# Fitting two helices to a bacterial esterase

A phenylalanine sits in a surface loop of our target, a bacterial SGNH hydrolase-type esterase domain. Polar side chains precede it, and nearby helices add tyrosines and isoleucines. Nothing here has been tested at the bench: structures and effects on binding all come from a model.

Target: MKILLLGDSLFAGYEGLEEPHINFSLKKILSGVKIQNLAQSGDNSFDLLEKLQKKQISGANLVFVWIGANDLATHKQVFIGEFQDNLRKIAKLLLKHYNSSQIIFLGPAPVDESKQVTRTNRLVNYYSEIVEKVAKEFSFDFISVQEVFRQTSYPVEQILKGLQDDGLHFGSLGYEVLAKALTKKIKTKF

Starting minibinder: DDDDDDDKILDEILQLLQQIQIFAYEVNMPDDDQERLARALKKIRDLAFQILENRSSRRSRRSR

Here is the predicted structure of the unmutated complex.
Amino acid sequence: MKILLLGDSLFAGYEGLEEPHINFSLKKILSGVKIQNLAQSGDNSFDLLEKLQKKQISGANLVFVWIGANDLATHKQVFIGEFQDNLRKIAKLLLKHYNSSQIIFLGPAPVDESKQVTRTNRLVNYYSEIVEKVAKEFSFDFISVQEVFRQTSYPVEQILKGLQDDGLHFGSLGYEVLAKALTKKIKTKF
Amino acid sequence: DDDDDDDKILDEILQLLQQIQIFAYEVNMPDDDQERLARALKKIRDLAFQILENRSSRRSRRSR
Repeated sequence: MKILLLGDSLFAGYEGLEEPHINFSLKKILSGVKIQNLAQSGDNSFDLLEKLQKKQISGANLVFVWIGANDLATHKQVFIGEFQDNLRKIAKLLLKHYNSSQIIFLGPAPVDESKQVTRTNRLVNYYSEIVEKVAKEFSFDFISVQEVFRQTSYPVEQILKGLQDDGLHFGSLGYEVLAKALTKKIKTKF
Repeated sequence: DDDDDDDKILDEILQLLQQIQIFAYEVNMPDDDQERLARALKKIRDLAFQILENRSSRRSRRSR
């Protein structure tokens, strides 16, 4: 089984390991899984759209799209209407090569507002609503990362504590929680 | 210093732009109208980013 990861630094981040932490965490749960991680630090929805327009999509069994954390940031802002339009265009490009049942959209992760000056959880909520809306329009699965983190027994602040200590790039605990949620979704497909 | 005041003004412009388009979302403005609003505000946002980028470049050269 091969999975494709698309997004920004939250998928691309190594968080102290020798590979993207999400890759490590998924392989620990799903022995034999192949991961193509094409996430790029700093990407917003315009950047992802452009990448997909330029690059031939590989033959993955499942595609996870996790974009929006930079779109909702004040200094990188993509307006919420533009974000919705970009996600619709991304969805249409993915559907050229994948069935709707193979595509999963993730909403943006919560942030620690005591450390984040350019992001608020109010905007995380609104942009997550847009991700869910577009996913439903195209019959994709949707994962609310806010809900995934809230449903654990850990305080969200502990989950959000990462090596960068910036209230955005969560640490190893967050990646283990996320990998478990992605694995649960993967298992419903096979 | 005047440069710092200008940076604060540009930051406020970016915050106001974000507030305007988010308000349209909050009041359930139709999707087509939100897209039209975003296109109308896009030039202002892009100019603000360009000014901030140009000032950051100039400040970097001065500071080395």

That phenylalanine is F79, and both binder helices reach it. Below, residues numbered up to 64 are the binder's, and higher numbers are the target's. Each variant is built on and compared with the reference, the best design so far.

## Q19E and E26Y

In helix 1, Q19 has no lasting target contact, while E26 pairs with R122 and hydrogen-bonds to Y126. Does predicted binding go up, down or stay flat?

Up, and this variant becomes the reference. E19 takes over the R122 salt bridge and Y26 lies against Y126. The pair plausibly adds aromatic contact without sacrificing the charge pairing.

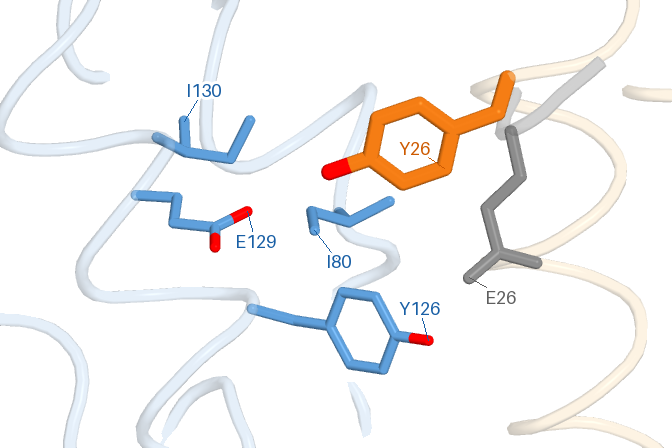
E26Y near I80, Y126, E129 and I130, with the old side chain gray, the new one orange and target residues blue. Dashes in these pictures mark polar contacts in a single prediction; the text goes by what most predictions agree on, which may be fewer bonds.

## Q18S and Q21L

These helix 1 glutamines hydrogen-bond to the target: Q18 to T74 and the L72 backbone, Q21 to Y127 and the I80 backbone. Is the modelled binder stronger or weaker?

Much weaker. The pose shifts, S18 bonds to Q77 instead, and L21 keeps only a contact with F79. Serine probably lacks the reach, and leucine's side chain cannot hydrogen-bond.

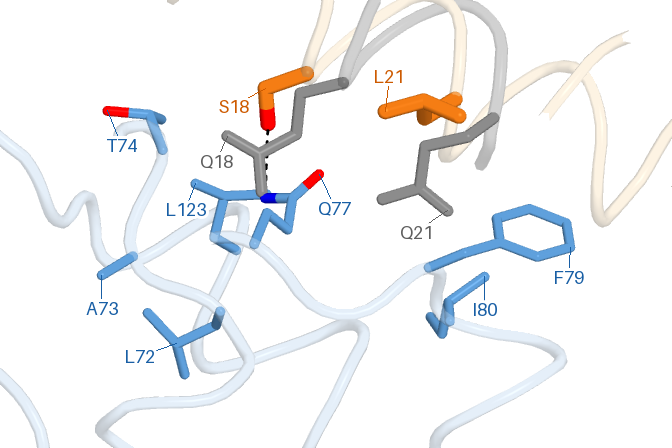
Q18S and Q21L with L72, T74, Q77, F79 and I80.

## Y26W and L41V

Y26 rests on Y126, and L41, in helix 2, on F79. Does this pair enhance predicted binding?

No, it sharply reduces it. Both new residues keep those partners, but L17 loses F79 and Q18 its bond to T74. A bulkier ring or a shorter, branched side chain may unsettle the fit.

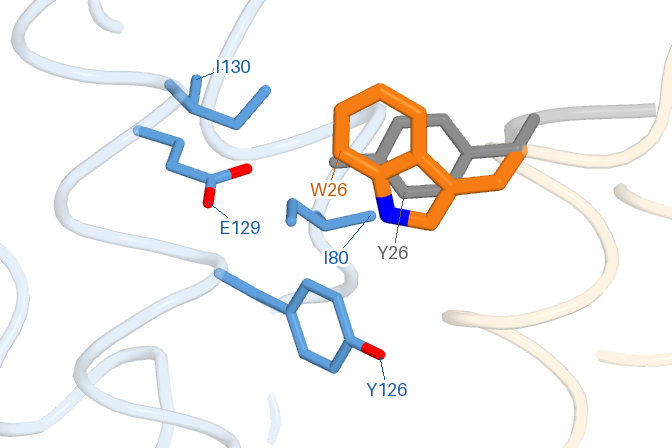
Y26W beside I80, Y126, E129 and I130.

## Q18L and Y25F

Besides its hydrogen bonds, Q18 touches Q77 and L123. Y25, in helix 1, covers I80, G81 and I130 and bonds to Q84 and K133. Is the modelled association less stable?

No, it is about the same, and the reference stays. L18 meets L72, Q77 and L123, while F25 still covers I80, G81 and I130. Nonpolar contact seems able to compensate for the missing hydrogen bonds.

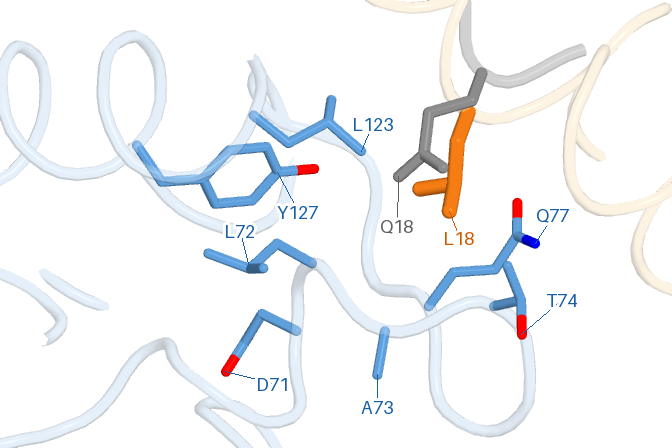
Q18L among L72, T74, Q77 and L123.

## E19L and R45V

E19 pairs with R122. R45, in helix 2, touches F79, bonds to the Q77 backbone and pairs with E82. What is the expected affinity change?

A large decrease, with no reliable placement of the binder. Both substitutions remove salt bridges, and valine is probably too short for arginine's other jobs, but their effects cannot be separated.

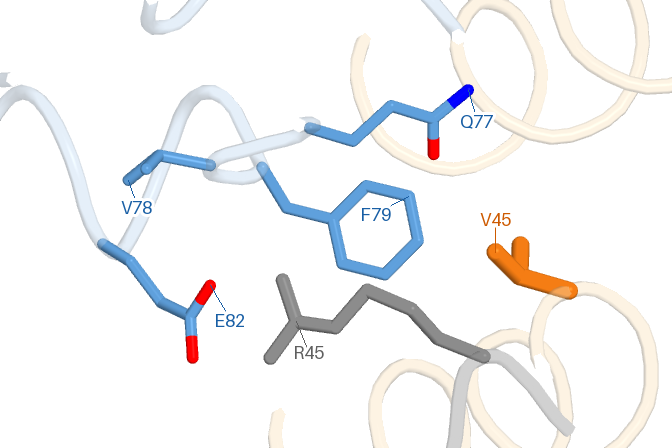
R45V with Q77, V78, F79 and E82.

## L17K and K42L

L17 touches F79 from helix 1, and K42 touches F79 and E82 from helix 2. True or false: this variant is predicted to bind less well than the reference.

True, by a wide margin, and the model cannot settle on a pose. Adding charge beside the ring may be costly, as may removing it beside acidic E82.

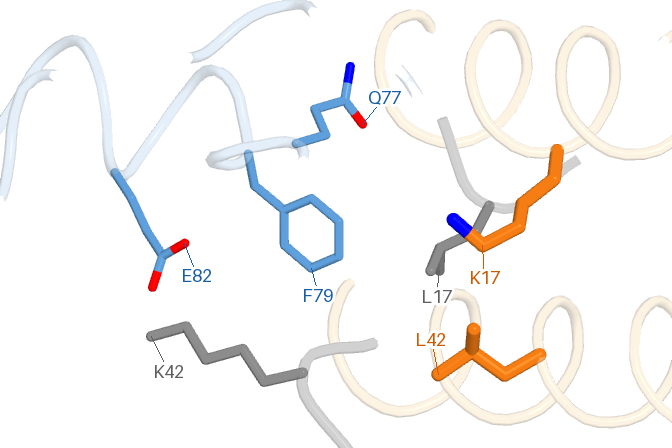
L17K and K42L around Q77, F79 and E82.

## L17F and L41F

Both leucines contact F79, from opposite helices. Is computed binding up, down or flat?

Down. Both new rings reach F79, but Q18 loses its bond to T74, and Q21 its bonds to I80 and Y127. The extra bulk likely nudges helix 1 out of position.

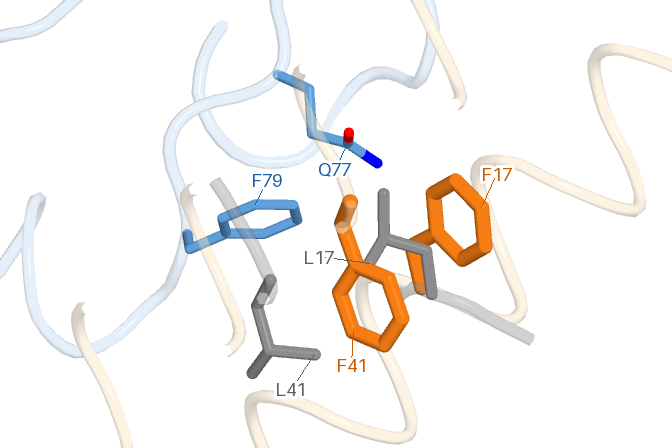
L17F and L41F near Q77 and F79.

## Q15E and E19M

In helix 1, Q15 only grazes T74, and E19 pairs with R122. Stronger or weaker, according to the model?

Stronger, making this the new reference. E15 still just grazes T74 and M19 has no lasting partner, so their own contacts do not explain the gain. Elsewhere, L17 now meets Q77, I22 meets I80 and L52 meets H75. The salt bridge from position 19 appears dispensable.

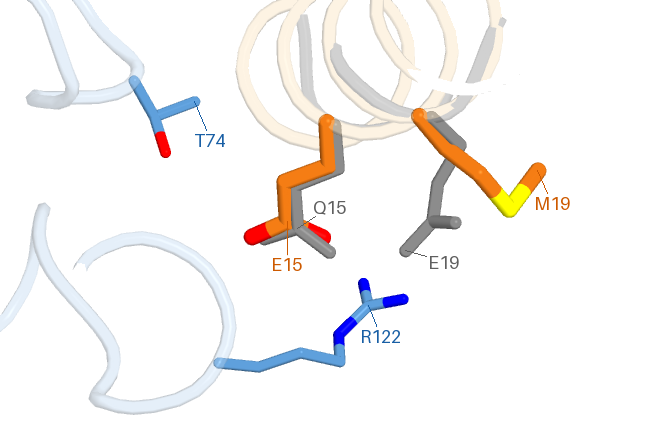
Q15E and E19M with T74 and R122.

## D11Q and P30S

D11, early in helix 1, hydrogen-bonds to H75. P30, in the loop between the helices, has no regular target contact. Is predicted binding enhanced?

No, it is essentially unaltered, and the reference stands. Q11 keeps the bond and S30 stays off the target, suggesting that position 11 needs no charge.

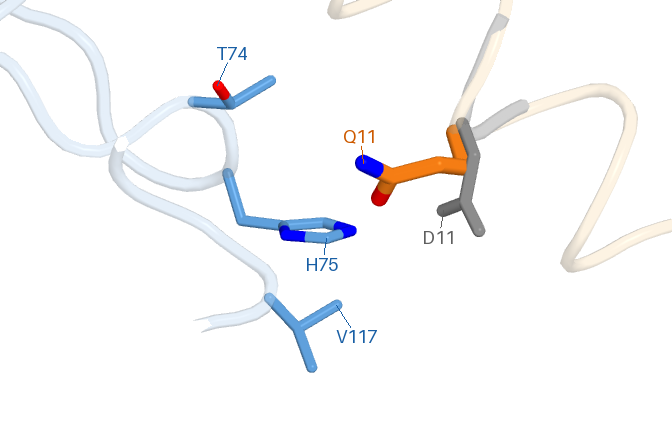
D11Q near T74, H75 and V117.

## Q18A and K42I

Q18 bonds to L72 and T74, and K42 lies along F79 and E82. Does the computed association become less stable?

Yes. A18 touches L123 and bonds to Q77 through its backbone, but gives up L72 and T74, while I42 keeps only F79. Alanine may leave unfilled the space that glutamine or leucine occupies, though I42 could share the blame.

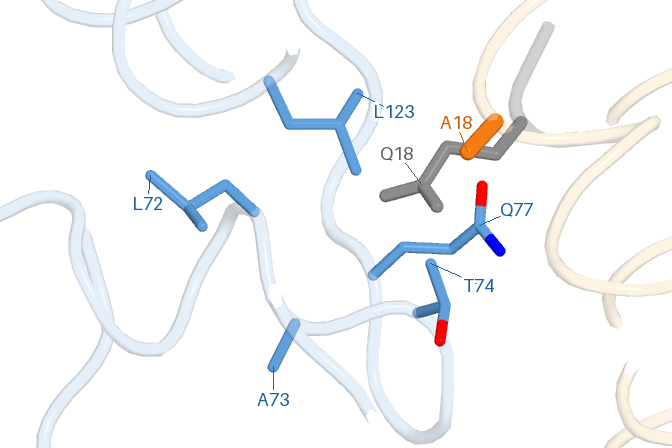
Q18A with L72, T74, Q77 and L123.

## D11Q and N28D

D11 bonds to H75, while N28, in the connecting loop, has no persistent partner. What affinity change is expected?

None to speak of, so neither substitution is kept. Q11 merely brushes H75 and V117 this time, and D28 remains unengaged. The H75 hydrogen bond seems to contribute little.

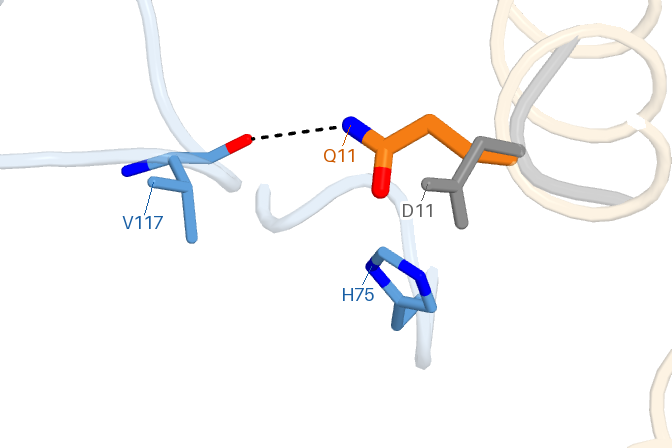
D11Q beside H75 and V117.

## I22V and K42I

I22, in helix 1, touches I80 and Y126, and K42 touches F79 and E82. True or false: predicted binding falls below the reference's.

True. V22 reaches only Y126, and L17 loses Q77 and F79. I42 keeps both neighbors but has no charge to offer E82. Either the shorter side chain at 22 or the missing lysine could be responsible.

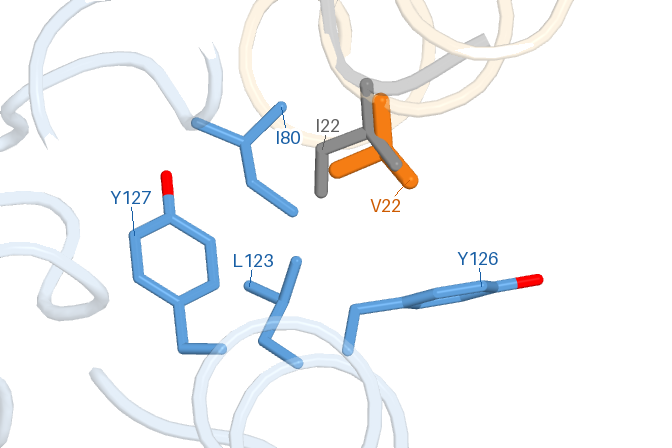
I22V among I80, L123, Y126 and Y127.

## Q21S and F49N

Q21 touches F79 and bonds to Q77, Y127 and the I80 backbone. F49, in helix 2, leans on H75 and K76. Up, down or flat for modelled binding?

Far down. S21 keeps F79 but none of those bonds, and N49 only skims T74. The smaller side chains probably loosen the hold on both ends of the target loop.

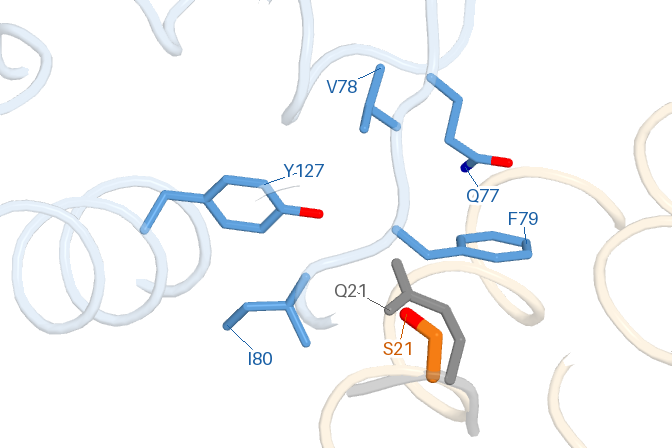
Q21S with Q77, F79, I80 and Y127.

## D11Q and Y25F

D11 bonds to H75, and Y25 to Q84 and K133. Is this predicted to be a stronger or weaker binder?

Neither; it is about on par, and the reference remains. Q11 brushes T74 and V117, while F25 still covers I80, G81, Q84 and I130. The ring at 25 apparently matters more than its hydroxyl.

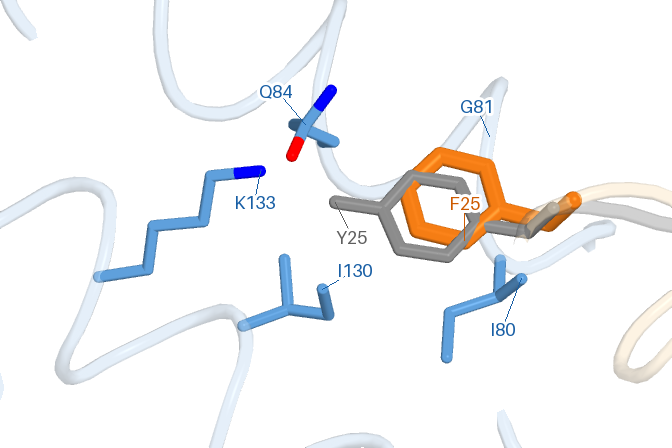
Y25F against I80, G81, Q84, I130 and K133.

## L17Y and L41F

L17 touches Q77 and F79, and L41 also touches F79. Does this pair enhance computed binding?

No, it greatly reduces it, leaving no trustworthy pose. Only a hydroxyl at 17 distinguishes this pair from L17F with L41F, although the reference has changed since then. Crowding around F79 is again a plausible cause.

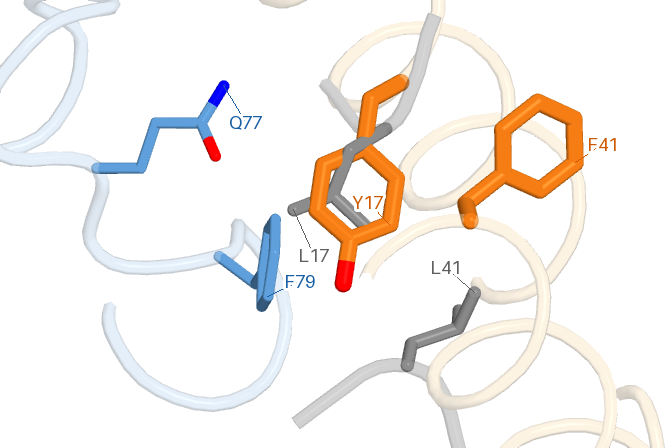
L17Y and L41F near Q77 and F79.

## Q21A and F49Q

Q21 links Q77, I80 and Y127 by hydrogen bonds, and F49 rests against H75 and K76. Is the predicted association less stable?

Yes, much less. A21 retains only F79, and Q49 trades the ring's contacts for a bond to the T74 backbone. That seems poor compensation for losing both the amide at 21 and the aromatic surface at 49.

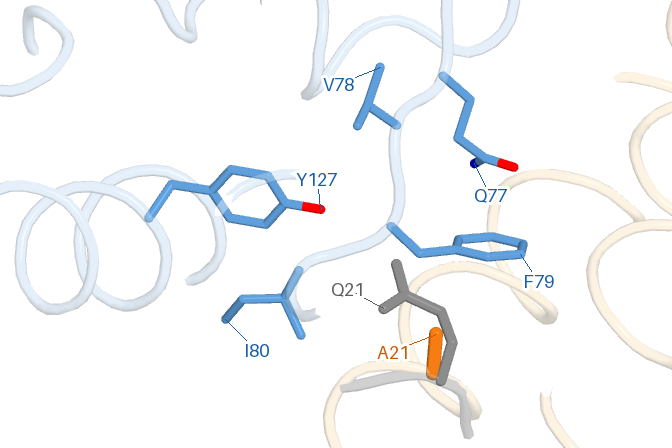
Q21A with Q77, F79, I80 and Y127.

## The resulting design

The best design is the Q15E and E19M variant, which differs from the start by Q15E, Q19M and E26Y. It has a confidently modelled interface and is predicted to bind better than the starting design.

Final sequence: DDDDDDDKILDEILELLQMIQIFAYYVNMPDDDQERLARALKKIRDLAFQILENRSSRRSRRSR

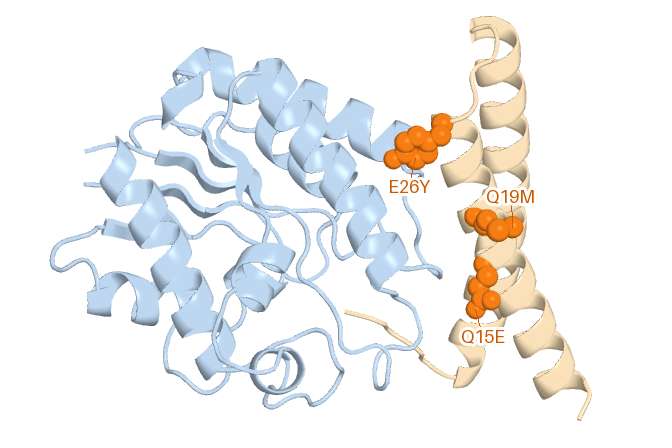
The final complex, with the target pale blue, the binder pale orange and side chains that differ from the start as orange spheres.

## What this target wants

Because substitutions came in pairs, preferences at single positions are inferences. The predictions favor enclosing the target's F79 with leucines at 17 and 41, alongside the long, positive K42 and R45 near E82. They favor glutamine at 21, bonding to the I80 backbone and Y127, and a side chain that fills position 18, whether glutamine or leucine.

Along the target's helices, they favor isoleucine at 22, tyrosine or phenylalanine at 25, and tyrosine at 26 against Y126. F49 supplies an aromatic surface for H75 and K76. Positions 11, 28 and 30 look tolerant, and 19 needs no salt bridge.

The predictions disfavor aromatic rings at both 17 and 41, and every pair that replaces Q21, K42, R45 or F49. Lysine at 17, tryptophan at 26, valine at 22 or 41, and serine or alanine at 18 also appear only in variants predicted to bind less well.